# Mutating an antibody Fv against a Rhizophagus ankyrin repeat protein

The target, a Rhizophagus ankyrin repeat protein or one domain of it: MSSLTKYVRKGDLSSLRNYLTTIPIEEARKIINTPDIHGDTLIHFAARSHKKNILSFLIEDMGGNAMAVNIHGNFTL

The starting Fv, with heavy (HC) and light (LC) chains each numbered sequentially: VH: EVQLVESGGGLVQPGGSLRLSCAASGFTISSYAMHWVRQAPGKGLEWVASINVSVGSTYYADSVKGRFTISADTSKNTAYLQMNSLRAEDTAVYYCARELRDGGGYFTGAFDYWGQGTLVTVSS VL: DIQMTQSPSSLSASVGDRVTITCRASQDTISLKAWYQQKPGKAPKLLIYSTRFLQSGVPSRFSGSRSGTDFTLTISSLQPEDFATYYCQQLDLYTMIWTFGQGTKVEIK

Backbone model:
Amino acid sequence: MSSLTKYVRKGDLSSLRNYLTTIPIEEARKIINTPDIHGDTLIHFAARSHKKNILSFLIEDMGGNAMAVNIHGNFTL
Amino acid sequence: EVQLVESGGGLVQPGGSLRLSCAASGFTISSYAMHWVRQAPGKGLEWVASINVSVGSTYYADSVKGRFTISADTSKNTAYLQMNSLRAEDTAVYYCARELRDGGGYFTGAFDYWGQGTLVTVSS
Amino acid sequence: DIQMTQSPSSLSASVGDRVTITCRASQDTISLKAWYQQKPGKAPKLLIYSTRFLQSGVPSRFSGSRSGTDFTLTISSLQPEDFATYYCQQLDLYTMIWTFGQGTKVEIK
């Protein structure tokens, strides 16, 4: 988990993609959507770091929860 | 068994009004988003309106904004589409649909159960 | 105002053929993507959600993928029950607008 957070913060899509695509897709989706102890998912980190390419990968390719970053019912990046 | 049953379609003159109902069974709409999608005869699918019933958010296609209102009555487990100022181009089969929630309980933007549709004909 | 353009609009194929249907969005956005099958006189049936996830009960010969603004539905080996019209769908997460492609009719050769 901490390694994946580092990839997101650094904008290292290649390492993130390599890790998440070599495990079963349902397991990867669970990792992406599971909050840490502070309530933050990988999508929260990607949005706060303004990493659009990583957001796109996590949401559009890996089934990440798009609503994680919009607590008012609208998706706004 | 999840089922959606639309009703309220019919023949109406331009400028008229209709209210469509979507009675749901096998699940509780208060935990879901509900949608209306229409299909003109011989044509493709067109999204019309959506309601996230749990929070009350509503969304409309530009072609129907200001004329159509989507709503839900959780006590009747029913979604509605109030259609006012009807036009000939509103002629279509109207489907209601439920939004799929994935294995983690998240909304997907995709529609997993559909009704059989109700026909609305807007003609002089 | 995102347009979804499906290609081809129709195709003829034989049982056992590999079939690929493509949708292109007119603008690059972050979106949720789905594919539907519709047979005459029936409501659409969900095949694929979130680009590549197979809906429960859908055969594994169906798959979805994305490359940029293009996303595809593939049927690896066409079966007799697969002759239908297919629609792509997108939810644009910035606007909360759902858009369907115009449909692709798959006919028996």

Every structure and binding effect here, however plausible, is computed rather than measured.

## LC S50N

LC Ser50, in CDR-L2, grazes target Glu60 and Gly63. On the matter of S50N, predicted binding is essentially unaffected, so the starting design remains the incumbent. Asparagine makes the same faint contacts, while LC Ser31 loses its side-chain hydrogen bond to target Glu60.

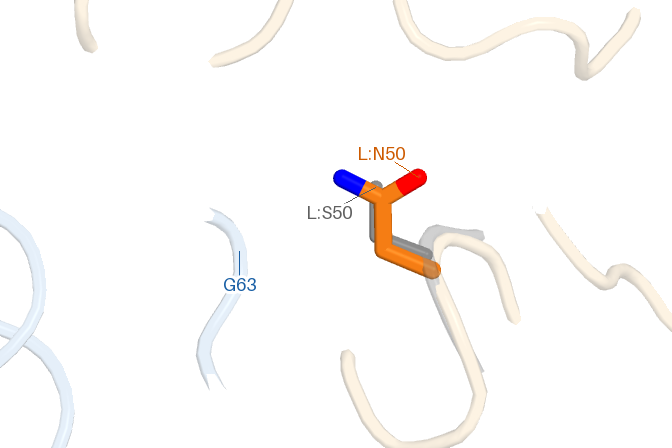
LC S50N near target Gly63, with the old side chain gray, the new one orange and the target blue. Each close-up shows one of several predicted models, with close polar atoms joined by dashes; the discussion ignores those that don't recur across predictions.

## LC S31N

LC Ser31, in CDR-L1, hydrogen-bonds to target Glu60 through both backbone and side chain. In this binder, S31N reduces predicted binding, and the incumbent stays. The variant cannot be placed reliably on the target; perhaps the larger amide crowds the glutamate.

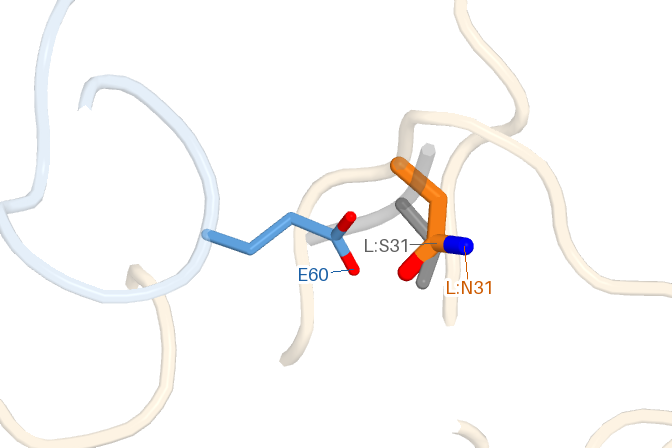
LC S31N beside target Glu60.

## LC Y49E, L93V and M96R

Framework LC Tyr49 brushes target Arg29. In CDR-L3, LC Leu93 rests against target Ala66 and Phe75, and LC Met96 skims target Met67, Asn74 and Phe75. With all three mutations in place, predicted binding rises, making this variant the incumbent.

LC Glu49 forms a salt bridge with target Arg29, LC Val93 meets target Ala66 and Leu77, and LC Arg96 lies against target Met67. Elsewhere, HC Tyr106 slips off target Asn33 and LC Arg52 loses its hydrogen bond to the target. The charge pair is an appealing explanation, but no mutation is isolated here.

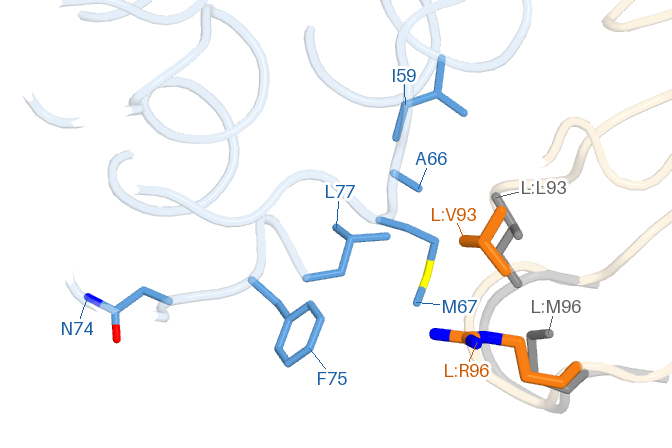
LC L93V and M96R with target Ile59, Ala66, Met67, Asn74, Phe75 and Leu77.

## LC E49L

LC Glu49 supplies that new salt bridge to target Arg29. Following E49L, predicted affinity decreases relative to the incumbent, which is kept. Leucine finds no lasting contact, and LC Arg52 and Phe53 lose some packing, although the former regains its hydrogen bond. The position probably benefits from a negative charge facing the arginine.

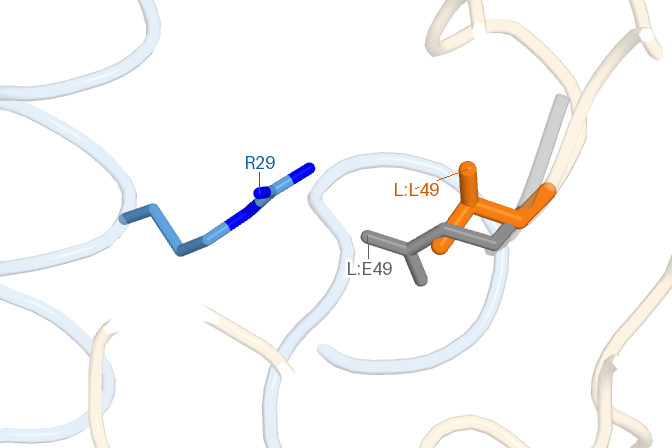
LC E49L near target Arg29.

## LC I30R, S50Y and T51W

LC Ile30 nestles against target Leu55, Ser56, Ile59 and Glu60, all helical. In the incumbent, LC Ser50 hydrogen-bonds to target Arg29, and LC Thr51 to the backbone of target Glu60. The predicted affinity conferred by these mutations trails the incumbent's by far, and they are dropped.

No dependable pose emerges. Three larger side chains may overfill a snug region, and arginine brings charge to a partly hydrophobic patch, but their effects cannot be separated.

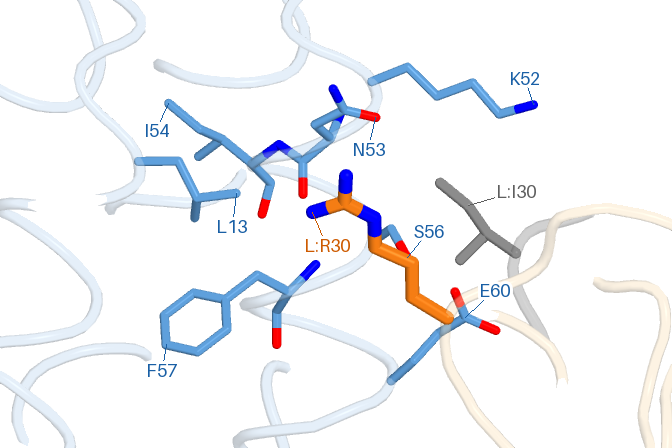
LC I30R, laid onto the earlier design's pose, near target residues including Lys52, Ser56, Phe57 and Glu60.

## HC D102A and LC S50N

HC Asp102, in CDR-H3, began in a salt bridge with target Arg29 but now only grazes it, while LC Ser50 hydrogen-bonds to that arginine. With this pair, predicted binding improves, and the variant becomes the incumbent.

HC Ala102 stays peripheral, LC Asn50 hydrogen-bonds to the backbone of target Ile59, and HC Tyr106 regains its packing against target Asn33. The aspartate may be redundant once LC Glu49 pairs with the arginine. S50N alone made little difference earlier, but in another background, so either mutation could matter.

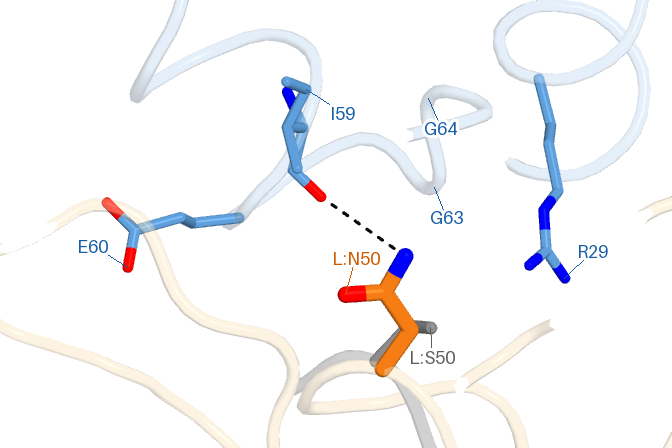
LC S50N among target Arg29, Ile59, Glu60, Gly63 and Gly64.

## HC A102S and Y106Q

HC Ala102 sits at the fringe of target Arg29. HC Tyr106, also in CDR-H3, hydrogen-bonds to target Arg29 and Asn33 and leans on target Asn33 and Asn65. In this binder, the two mutations reduce predicted binding, so neither is kept.

HC Ser102 remains marginal. HC Gln106 touches and hydrogen-bonds to target Asn65 but gives up the other two partners. That narrower reach may explain the decline, even though LC Tyr94 gains contact with target Leu77.

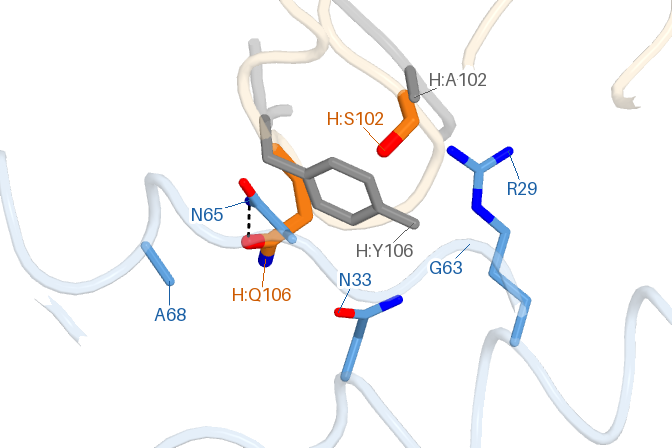
HC Y106Q and A102S with target Arg29, Asn33, Gly63, Asn65 and Ala68.

## HC V55P, HC Y106R and LC T29S

HC Val55, in CDR-H2, has no consistent target contact, HC Tyr106 spans target Arg29, Asn33 and Asn65, and LC Thr29 brushes target Glu60. With these mutations in place, predicted binding falls, and the incumbent holds.

HC Pro55 and LC Ser29 gain no contacts. HC Arg106 lies along target Gly63 and Asn65 and hydrogen-bonds to the glycine's backbone, but puts positive charge near target Arg29. LC Glu49 loses its salt bridge, and LC Thr51 and Arg52 also lose contacts. Repulsion is a plausible contributor.

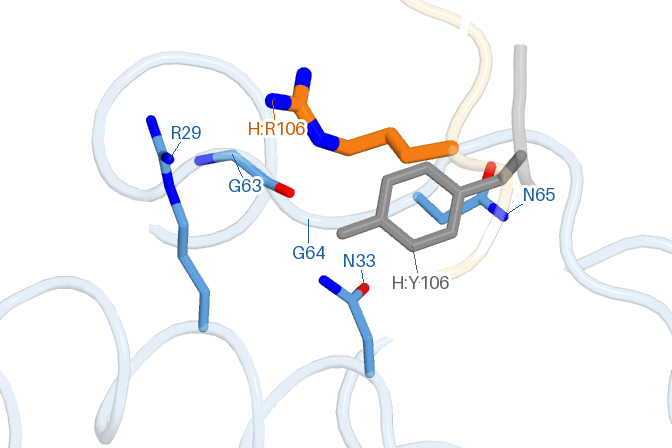
HC Y106R with target Arg29, Asn33, Gly63, Gly64 and Asn65.

## LC T29I and R52S

LC Thr29 only skims target Glu60, whereas LC Arg52, in CDR-L2, rests on target Ile25 and hydrogen-bonds to the backbone of target Asp61. Following these mutations, predicted affinity decreases sharply against the incumbent, and both are discarded. The pose becomes uncertain. Serine is probably too short to replace the arginine's contacts, though the isoleucine could also contribute.

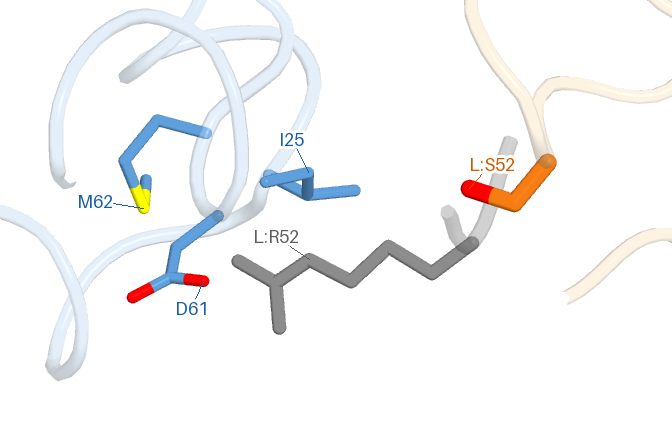
LC R52S near target Ile25, Asp61 and Met62.

## HC Y106R and LC L32I

HC Tyr106 still links target Arg29, Asn33 and Asn65, while LC Leu32 lightly touches target Ile59 and Ala66. The predicted affinity of this variant falls far short of the incumbent's, so it is set aside.

LC Ile32 settles against target Ile59, but HC Arg106 again approaches target Arg29, and LC Arg52 and Phe53 shed some packing. The recurring like-charge encounter points toward repulsion, although Y106R is never tested alone.

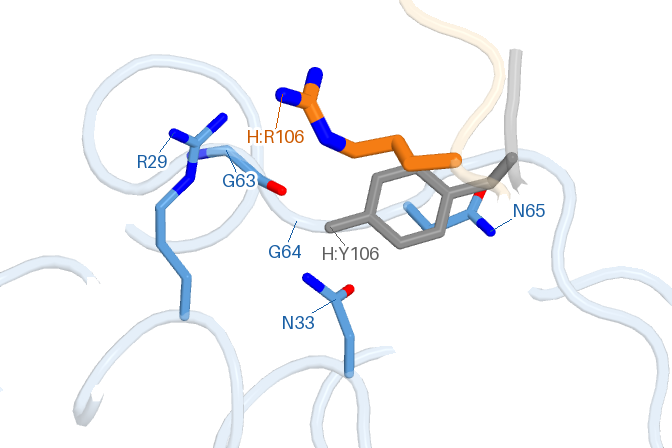
HC Y106R alongside target Arg29, Asn33, Gly63, Gly64 and Asn65.

## LC S31P

In the incumbent, LC Ser31 holds target Glu60 through a backbone hydrogen bond. On the matter of S31P, predicted binding suffers badly, and serine stays. No trustworthy pose results. Proline has no backbone NH to donate and restricts the loop. Together with S31N, this suggests a need for a small residue with a free NH.

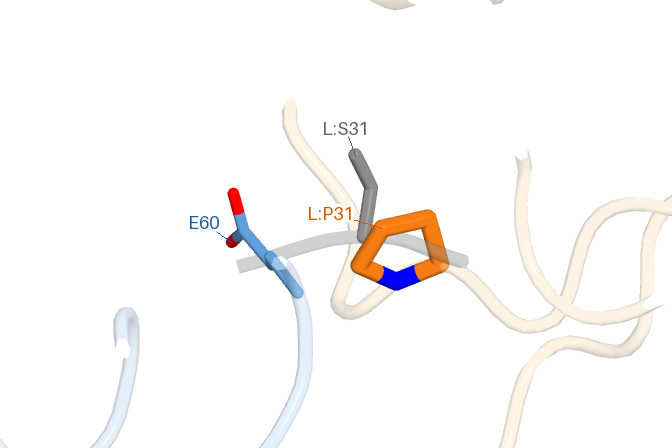
LC S31P beside target Glu60.

## HC Y106I

HC Tyr106 offers hydrogen bonds to target Arg29 and Asn33, plus packing against target Asn33 and Asn65. In this binder, Y106I boosts predicted binding and gives a new incumbent.

Isoleucine forfeits those bonds but fits against all three residues, and neighboring HC Phe107 gains a backbone hydrogen bond to target Asn65. Even polar residues offer carbon-rich surfaces, and a compact hydrophobic side chain seems to cover these better than tyrosine, glutamine or arginine.

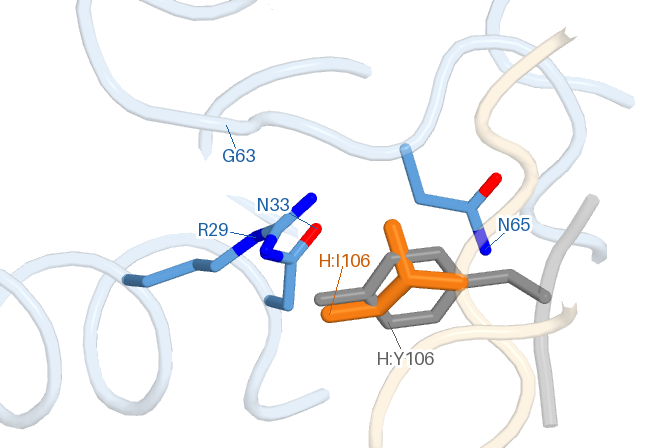
HC Y106I among target Arg29, Asn33, Gly63 and Asn65.

## HC F107W

Besides its backbone bond to target Asn65, HC Phe107 lies against target Met67. With F107W in place, predicted binding stays about level, and the incumbent is retained. Tryptophan keeps the methionine contact but loses the hydrogen bond, so the larger ring appears tolerated without offering an advantage.

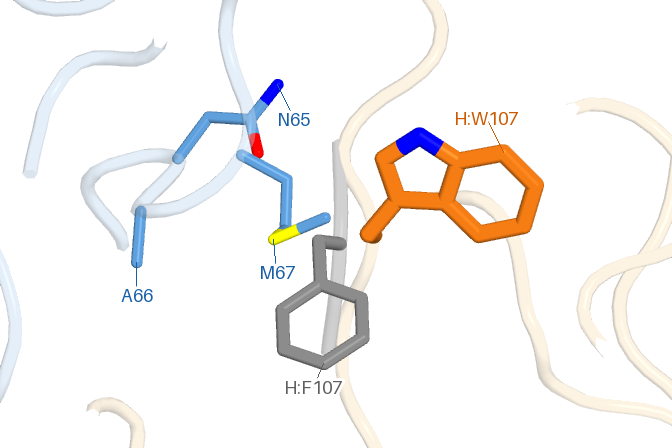
HC F107W with target Asn65, Ala66 and Met67.

## LC F53Y and R96V

LC Phe53, in CDR-L2, covers target Ile25, Glu26, Arg29, Met62 and Gly63, while LC Arg96 rests on target Met67. Following both mutations, predicted affinity decreases steeply from that of the incumbent, which stands.

LC Tyr53 preserves the packing and adds a hydrogen bond to the backbone of target Met62. LC Val96 leaves target Met67 and merely grazes target His72. Lost reach is a likely cause, though the tyrosine may share responsibility.

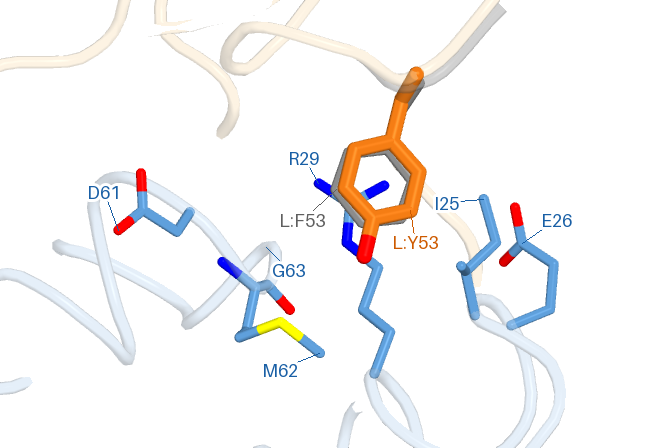
LC F53Y with target Ile25, Glu26, Arg29, Asp61, Met62 and Gly63.

## HC A102S, HC F107W and LC F53Y

HC Ala102 brushes target Arg29, HC Phe107 engages target Asn65 and Met67, and LC Phe53 covers the patch around target Ile25 and Met62. The predicted affinity conferred by this trio trails the incumbent's, so none carries forward.

HC Ser102 hydrogen-bonds to target Arg29, and LC Tyr53 to the backbone of target Met62, while HC Trp107 again lacks the bond to target Asn65. Since F107W alone is roughly neutral, these contacts do not readily explain the decline.

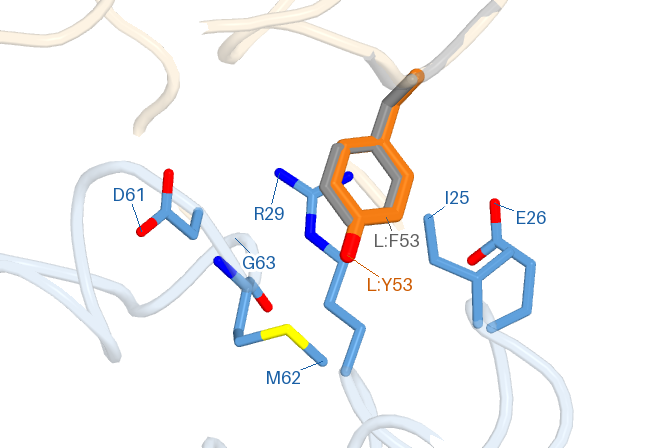
LC F53Y amid target Ile25, Glu26, Arg29, Asp61, Met62 and Gly63.

## What this target wants from a binder

The best design carries HC D102A and Y106I with LC Y49E, S50N, L93V and M96R. It is predicted to bind far better than the starting Fv, with moderate confidence in the modelled interface.

Its sequence: VH: EVQLVESGGGLVQPGGSLRLSCAASGFTISSYAMHWVRQAPGKGLEWVASINVSVGSTYYADSVKGRFTISADTSKNTAYLQMNSLRAEDTAVYYCARELRAGGGIFTGAFDYWGQGTLVTVSS VL: DIQMTQSPSSLSASVGDRVTITCRASQDTISLKAWYQQKPGKAPKLLIENTRFLQSGVPSRFSGSRSGTDFTLTISSLQPEDFATYYCQQLDVYTRIWTFGQGTKVEIK

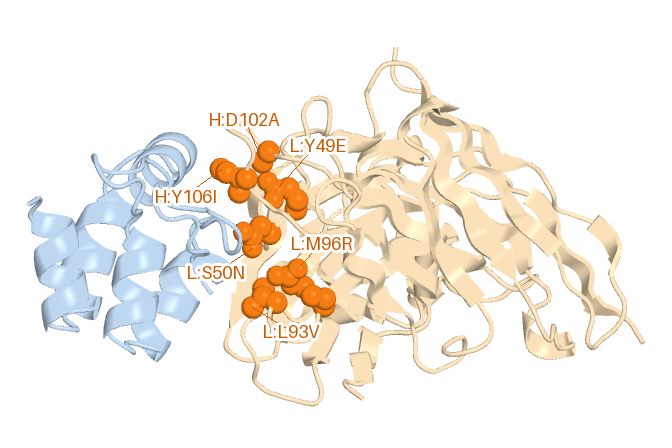
The whole final complex, with the target pale blue, the binder pale orange and side chains that differ from the start as orange spheres.

The predictions favor meeting target Arg29 with an acid at LC position 49 and a compact hydrophobe at HC position 106. Around target Glu60, they favor a small LC Ser31 with its backbone NH available, alongside salt bridges from LC Lys33 and Arg66, though those two are never varied. Modest polar side chains, LC Asn50 and Thr51, bond to the nearby target backbone.

The modelled packing rests on hydrophobic LC Ile30 against the target helix bearing Ile59, long LC Arg52 and aromatic LC Phe53 over target Ile25, and LC Val93 and Tyr94 against target Leu77. Target Met67 appears to suit an aromatic at HC position 107 and a long side chain at LC position 96.

The predictions argue against proline or asparagine at LC position 31. Less directly, since these mutations come in groups, they discourage positive charge near target Arg29, added bulk across LC positions 30, 50 and 51, and shortening LC Arg52 or Arg96. Extra hydrogen bonds are no guarantee of better predicted binding.